We began with a 93-residue helical minibinder set against its target, CTP pyrophosphohydrolase. Every structure and every change in binding described here was predicted by a computational model, and none was observed in an experiment.

The target's sequence: MLLYMSESQGATPAPLHSVSVAGVVVREDGRLLAIRRADNGTWELPGGVLELDETPEAGVVREVLEETGIYVEVDELTGVYKNTTRGIVALVFRCKPSGGTERTSSESTAVDWLTPEEVSERMAEVYAIRLLDALDGNGPHVRSHDGKRLITAG

The starting binder: MLEKIREWYEFWKPLALAGKLTKEEYGRLADEAEMLGVEFFQEYEVPYNKRVERLWRYVDYLSANPSPERGLKVAETLYALAKKYAKEYEERQ

Backbone model:
């Protein structure tokens, strides 16, 4: 943290933020679509970089399809999550499956439908909460984290 | 910033190749890659893209599962991005 406080100054352009999108895809039985990465065995929700020439909703549909083989319909924004260390703002949408067949990508070993309990057990809290936030009906949530733990608004 | 990342790369690369780093030292490599990457991408106006996203995935992987190969991947990836985007930045001047 202190290293980020080292001086950089002068008249500067506006700070650059990174934007990502992700989908919490909720199946009729309440299970949530997740991918398991080949390189570290961690479970993640499908998502990625939002491209300049697409809407956030279109980006979610594209990323979920590319990573999982599943077509989705986007419901609504359920949370905004900022990694304050990396300057990444993630826009997360609840979705429902509308077709396709689960398939892995070159970067994953599994595509699976996890219960909310399995999400809580298998994912770090700062990422698991995004899937759980999509289920509680109280959104959209705004949360910040440093990659390891949630940060109170401040 | 490119010079700082080059010196960082030259420090860590031979140690990872030799297999002489502890788990804690790989954690430090990962943390420094994150700090230097964020500072560089701001300074050189690097847009968030799939190359940057991949660096962050490698950093996370190194942090969670340290190894010489993963340490080298992070170091090589950050330095390669820094060279690419410093060159592109200079060409815009």
């Amino acid at each position: 943290m202190l290293l980020y406080m080292s001086e950089s100054q002068g008249a500067t352009p506006a700070p650059l933020h990174s934007v990502s999108v992700a989908g919490v895809v909720v199946r009729e039985d309440g299970r949530l679509l997740a991918i398991r990465r080949a390189d570290n065995g961690t479970w993640e929700l499908p998502g990625g970089v939002l491209e300049l020439d697409e809407t956030p909703e279109a980006g979610v549909v594209r990323e979920v399809l590319e990573e999982t083989g599943i077509y989705v319909e986007v419901d609504e924004l359920t949370g905004v999550y900022k990694n304050t260390t990396r300057g990444i703002v993630a826009l997360v949408f609840r979705c429902k499956p509308s077709g396709g067949t689960e398939r892995t990508s070159s970067e994953s070993t599994a595509v699976d439908w996890l219960t909310p309990e399995e999400v809580s057990e298998r994912m770090a809290e700062v990422y698991a909460i995004r899937l759980l936030d999509a289920l509680d009906g109280n959104g959209p949530h705004v949360r910040s984290h440093d990659g390891k733990r949630l940060i109170t608004a401040g | 910033m490119l010079e700082k990342i080059r010196e960082w790369y030259e420090f860590w690369k031979p140690l990872a190749l030799a297999g002489k780093l502890t788990k804690e030292e790989y954690g430090r490599l990962a943390d420094e890659a994150e700090m230097l990457g964020v500072e560089f991408f701001q300074e050189y106006e690097v847009p968030y893209n799939k190359r940057v996203e991949r660096l962050w995935r490698y950093v996370d992987y190194l942090s969670a599962n340290p190894s010489p190969e993963r340490g080298l991947k992070v170091a090589e990836t950050l330095y390669a991005l820094a060279k690419k985007y410093a060159k592109e930045y200079e060409e815009r001047q």

The binder presented its second and third helices and the loop between them. Its E34 and D60 formed salt bridges with R86, in a target loop, while its V38 and W56 lay against that same arginine. Binder Q42 hydrogen-bonded to the backbone of target L16, and binder Y48 rested on the target's strands. Along helix 3, R57 paired with target E44 and Y61 met target N40. Each variant was compared with the baseline, meaning the best design up to that point.

The first variant combined N49I and W56D. In the binder's loop, N49 had only grazed target V49, while W56 had leaned on target R86. Set against the baseline, the variant's predicted affinity came out far behind. It could not be placed reliably on the target, so there were no new contacts to read. Losing an aromatic face beside the arginine may have hurt, but the two changes could not be separated here.

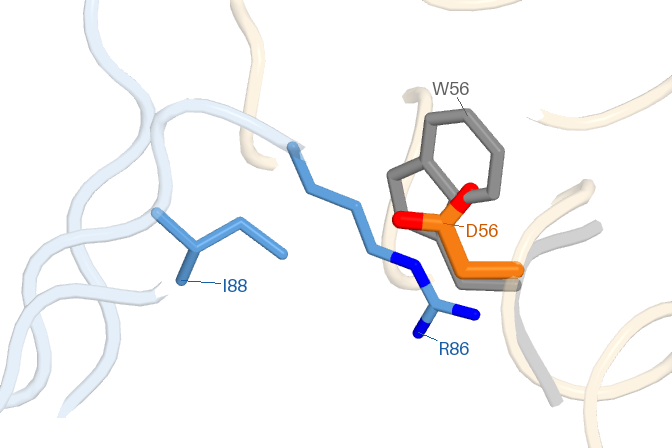
W56D, overlaid on the earlier design's pose, with the old side chain in gray, the new one in orange and target R86 and I88 in blue. Throughout, dashed lines are the polar contacts of just the one model drawn; a bond that most other predictions lack is treated as absent in the text.

Next came K4R in helix 1 and P47L in the loop, where neither original residue had kept up a contact with the target. Relative to the baseline, the pair was predicted to bind better, and both changes were carried forward. The new side chains made no lasting contact either, so the interface did not explain the gain. An effect on the binder's own shape was possible, from either change.

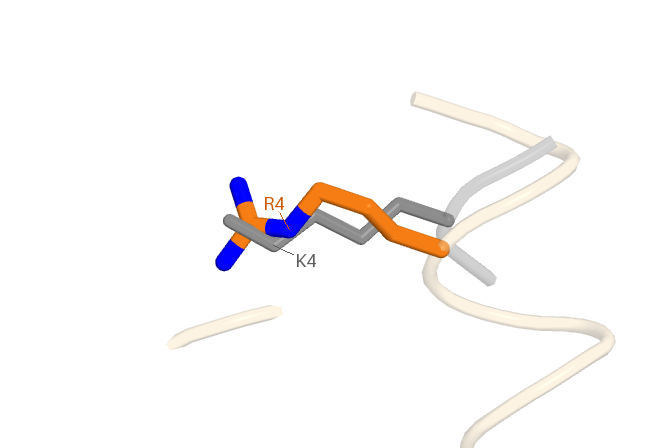
K4R, with no target residue near enough to draw.

E34W replaced the helix 2 glutamate that had lain against target T85 and formed a salt bridge with target R86. The calculation suggested much poorer binding. No dependable arrangement of the complex emerged. Tryptophan probably did harm both by removing the charge that matched the arginine and by adding a bulky ring beside it.

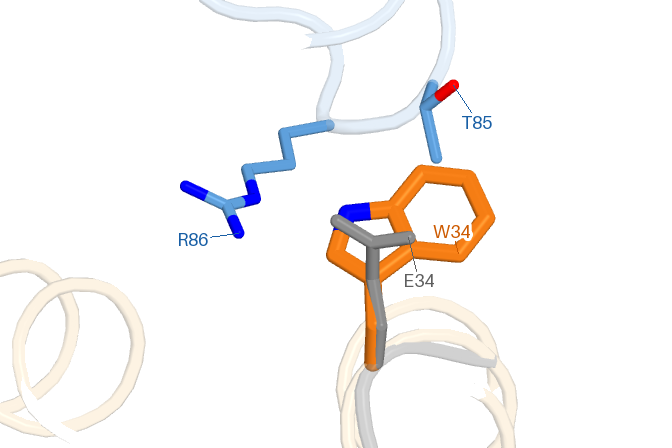
E34W, overlaid on the earlier design's pose, beside target T85 and R86.

In helix 3, Y58R exchanged a tyrosine that had rested against target D39. What we got was a decline in predicted binding. One might expect arginine to pair with an aspartate, but it settled into no regular contact with the target. The ring seemed to offer packing that a flexible, charged chain did not replace.

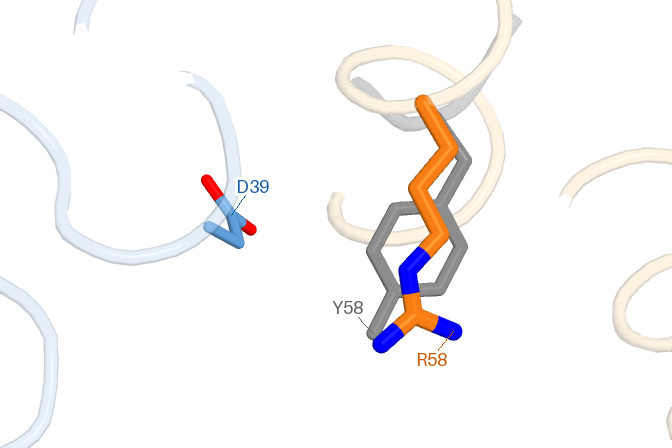
Y58R and target D39.

W56E and R57L then came together. Binder W56 had covered target R86, and binder R57 had touched target D39 and the like-charged R37 while bridging to target E44. For predicted binding, the combination was severely detrimental. The model found no convincing way to seat the variant. Losing the ring, losing the salt bridge or making the helix more negative could each have contributed.

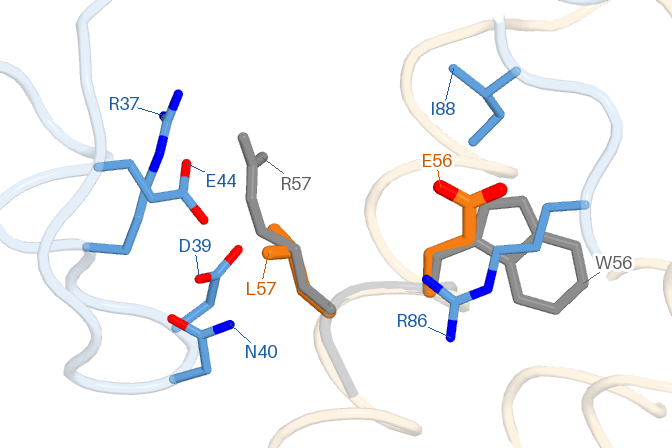
W56E and R57L, overlaid on the earlier design's pose, among target R37, D39, N40, E44, R86 and I88.

E53Q turned an acid into an amide at a helix 3 position that had just brushed target G48 and V49. The model suggested that this left affinity far lower than before. It gave no trustworthy placement for the binder. Because glutamine is almost the same size as glutamate, the charge probably mattered, although those light contacts did not show why.

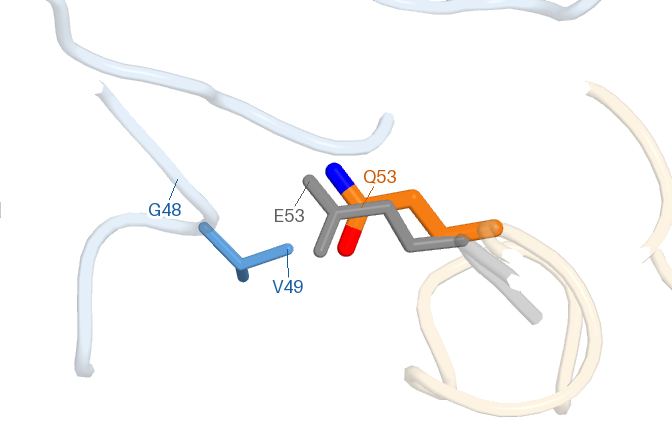
E53Q near target G48 and V49.

N49I was then made alone, at the loop asparagine that had skimmed target V49. Its computed affinity fell far behind the baseline's. The isoleucine held no contact with the target, the binder shifted position, and binder Y48 came away from target V19. Asparagine supports turns that a branched residue like isoleucine accommodates poorly, so it may have been shaping the loop. This change could have accounted for the first variant's result, leaving the cost of W56D unknown.

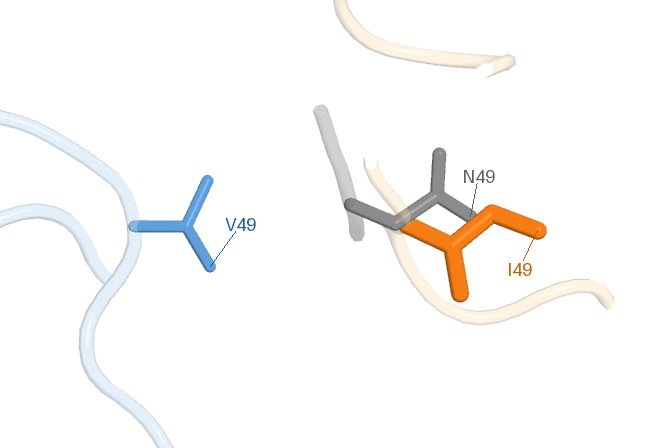
N49I beside target V49.

Q42H altered the helix 2 glutamine that had both packed against target L16 and hydrogen-bonded to its backbone. Compared with the baseline, it was expected to bind worse. Histidine kept the packing but lost the hydrogen bond, and binder R57 lost touch with target D39. The likely lesson was that glutamine's reach and flexibility suited that backbone better than a rigid ring did.

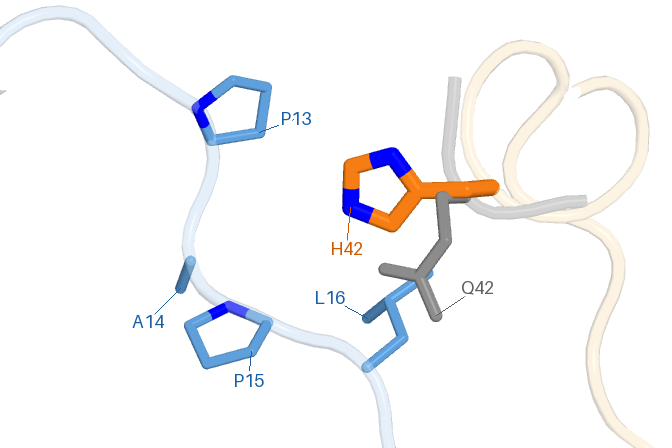
Q42H with target P13, A14, P15 and L16.

One helical turn earlier, V38S replaced a valine in light contact with target T85 and R86. Evaluating it in the model suggested poorer binding. Yet the serine gained a hydrogen bond to the backbone of target T85, and binder R57 gained a salt bridge with target E107. Polar groups must give up water to pair, so these additions may not have repaid the loss of a small hydrophobic surface.

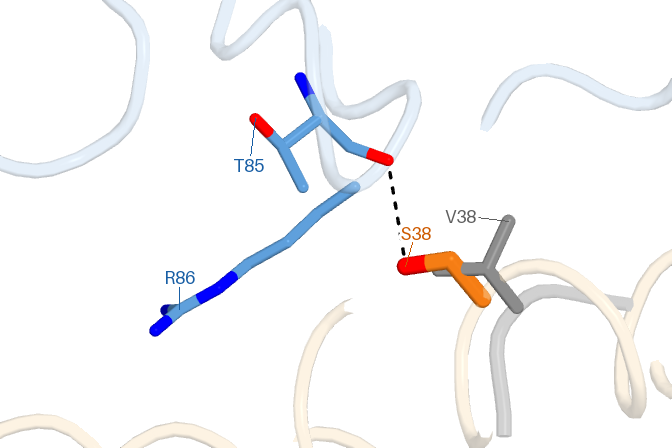
V38S next to target T85 and R86.

V59L lengthened a helix 3 side chain that had only just reached target R86. Introducing it brought an improvement in predicted binding, and it joined the baseline. Leucine touched the arginine just as lightly, and binder Y48 even lost its packing against target I88, so the contacts offered no explanation. Leucine favors helices more than valine does and may have steadied this one.

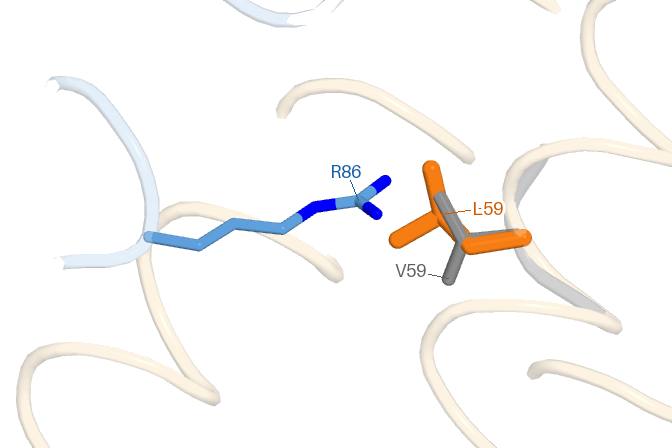
V59L and target R86.

Y58R returned on this new baseline, where the tyrosine had made only glancing contact with target D39. For modelled binding, it was detrimental. The arginine likewise grazed that aspartate, while binder D31 gained a salt bridge with target K148 and binder Y48 regained target I88. On both backgrounds, then, the position appeared to prefer the ring, despite the negative charge nearby.

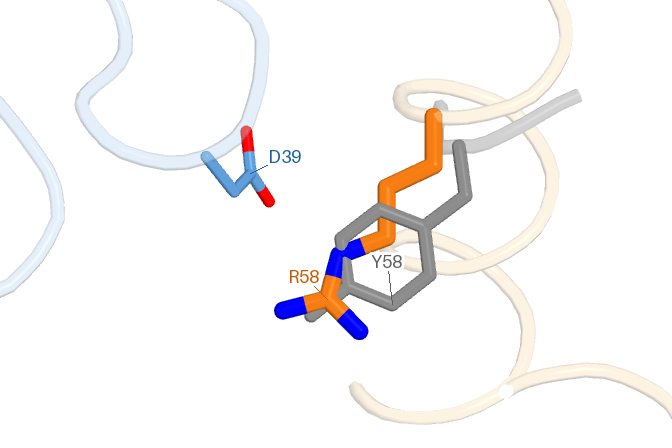
Y58R shown with target D39.

The next variant paired Y48L with L81A. The loop tyrosine had lain across target S18, V19 and V49, whereas L81, in helix 4, had no sustained contact with the target. The model put affinity far lower than before. Binder L48 made a backbone hydrogen bond to target S18 and packed against target S18, V49 and I88, while A81 stayed off the interface. Elsewhere, binder D31 reached target K148, binder L47 met target L16, and binder E53 left target V49. Alanine might have hollowed out the binder's core, but this variant alone could not assign the blame.

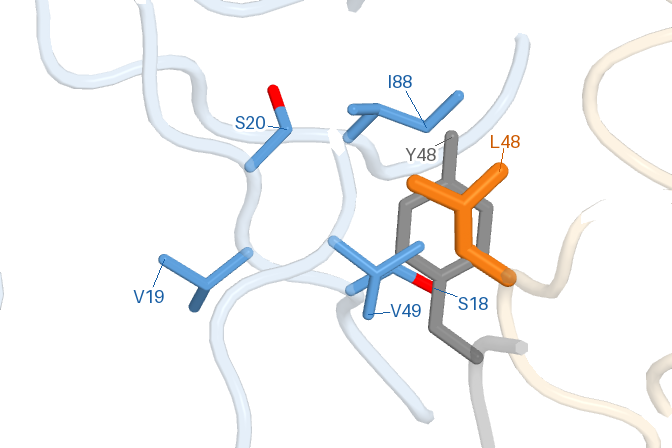
Y48L among target S18, V19, S20, V49 and I88.

E53Q was also repeated, now in a baseline where the glutamate sat against target V49. In predicted affinity, the variant came out far behind. Once again the complex could not be modelled with confidence. The repetition strengthened the inference that the carboxylate mattered, whether for the binder's own structure or for longer-range attraction to the target.

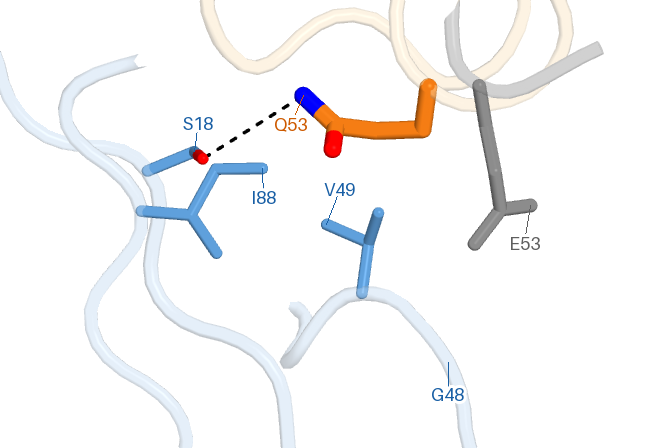
E53Q with target S18, G48, V49 and I88.

Then Y48L was made by itself, removing the ring that had covered target S18, V19 and V49. Relative to the baseline, it was predicted to bind better, and it was kept. Leucine again hydrogen-bonded through its backbone to target S18 and nestled against target S18, V49 and I88. Binder E45 and L47 both gained contact with target L16, although packing was lost between binder E34 and target R86 and between binder E53 and target V49. The smaller side chain probably let the loop settle closer to the strands. This pointed to L81A as the source of the earlier pair's loss, and showed how one change can hide the benefit of another.

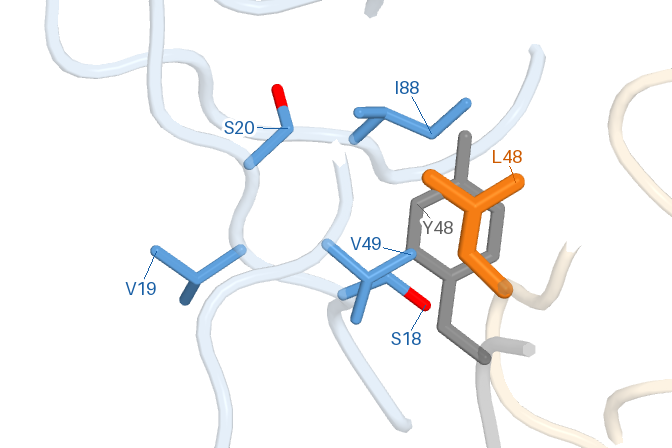
Y48L against target S18, V19, S20, V49 and I88.

K13R swapped one positive residue for another in helix 1, where the lysine had not engaged the target. The calculation suggested essentially unchanged binding, and the baseline kept its lysine. Arginine did not engage the target either, which fitted a conservative change away from the interface.

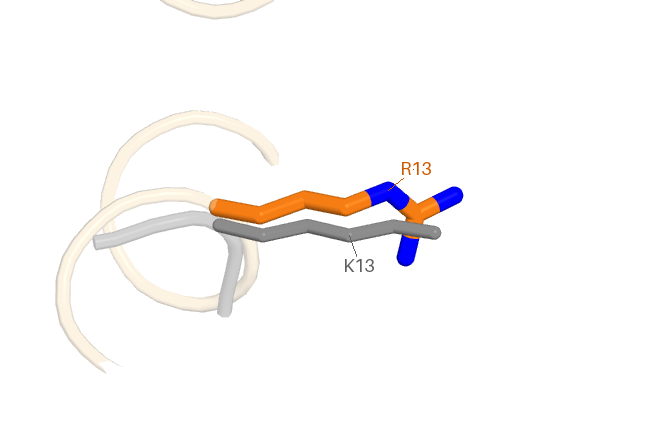
K13R, with no target residue within drawing range.

E45A and Y61F were made together. In the loop, E45 had pressed against target L16, and in helix 3, Y61 had pressed against target N40. With both in place, we got a steep decline in predicted binding. Alanine scarcely reached target L16, phenylalanine still lay on target N40, and binder R57 lost its contact with target D39. The shortened loop side chain, the missing hydroxyl or both could have been responsible.

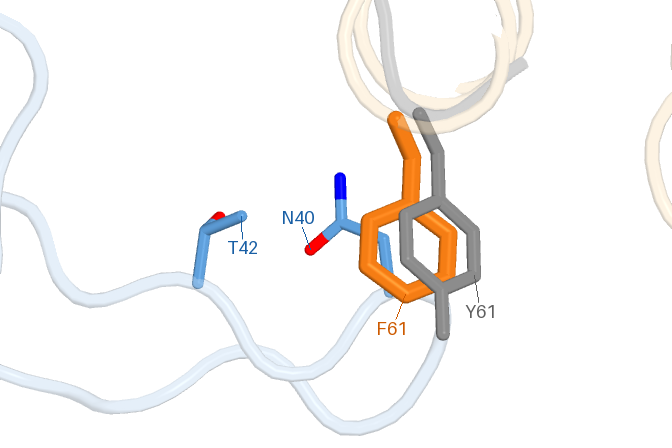
Y61F near target N40 and T42.

K50V replaced a helix 3 lysine that had been in faint contact with target E107. For computed binding, the change was detrimental. Valine made no persistent contact with the target. The lysine may have supplied a loose attraction to the glutamate, and valine may also have suited the helix less well.

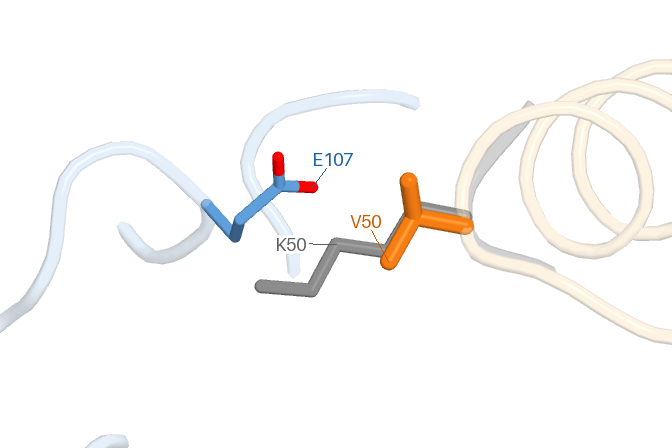
K50V and target E107.

The best design overall therefore carried K4R, P47L, Y48L and V59L. It was predicted to bind far better than the starting design, and its interface was modelled with confidence.

Its sequence: MLERIREWYEFWKPLALAGKLTKEEYGRLADEAEMLGVEFFQEYEVLLNKRVERLWRYLDYLSANPSPERGLKVAETLYALAKKYAKEYEERQ

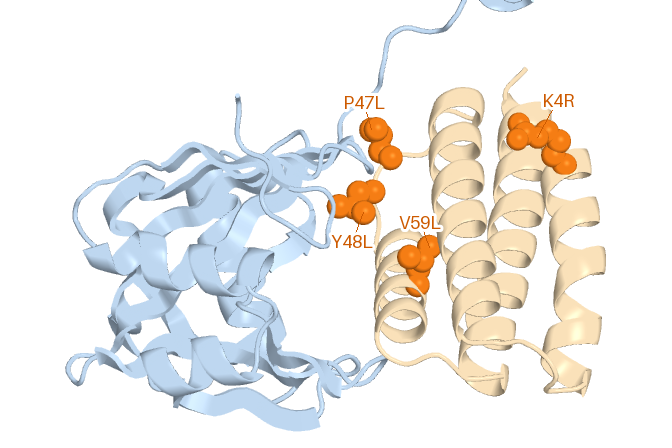
The whole final complex, with the target in pale blue, the binder in pale orange and the side chains that differ from the start as orange spheres.

So what did this target want from a binder? Around target R86, the predictions favored acids at binder positions 34 and 60, with a small hydrophobic residue at 38 and an aromatic one at 56. Across target R37, D39, N40 and E44, they favored a binder face of R57, Y58 and Y61. The evidence was most direct for positions 34, 38 and 58, since 56, 57 and 61 were changed only in pairs and 60 was never varied. The final salt bridges from binder D31 to target K148 and from binder R54 to target E107 also went untested.

Near target L16 and the strands, the predictions favored a binder with glutamine at 42 to reach the backbone and leucine rather than tyrosine at 48, with E45 and L47 lying against the target's leucine. They also favored binder residues whose contacts looked modest: asparagine at 49, lysine at 50, glutamate at 53 and leucine at 59. They argued against removing the charge at 34 or 53, putting isoleucine at 49 and, by inference, shrinking the leucine at 81. They also warned against trading a packing side chain for a polar or charged one just because a partner lay nearby.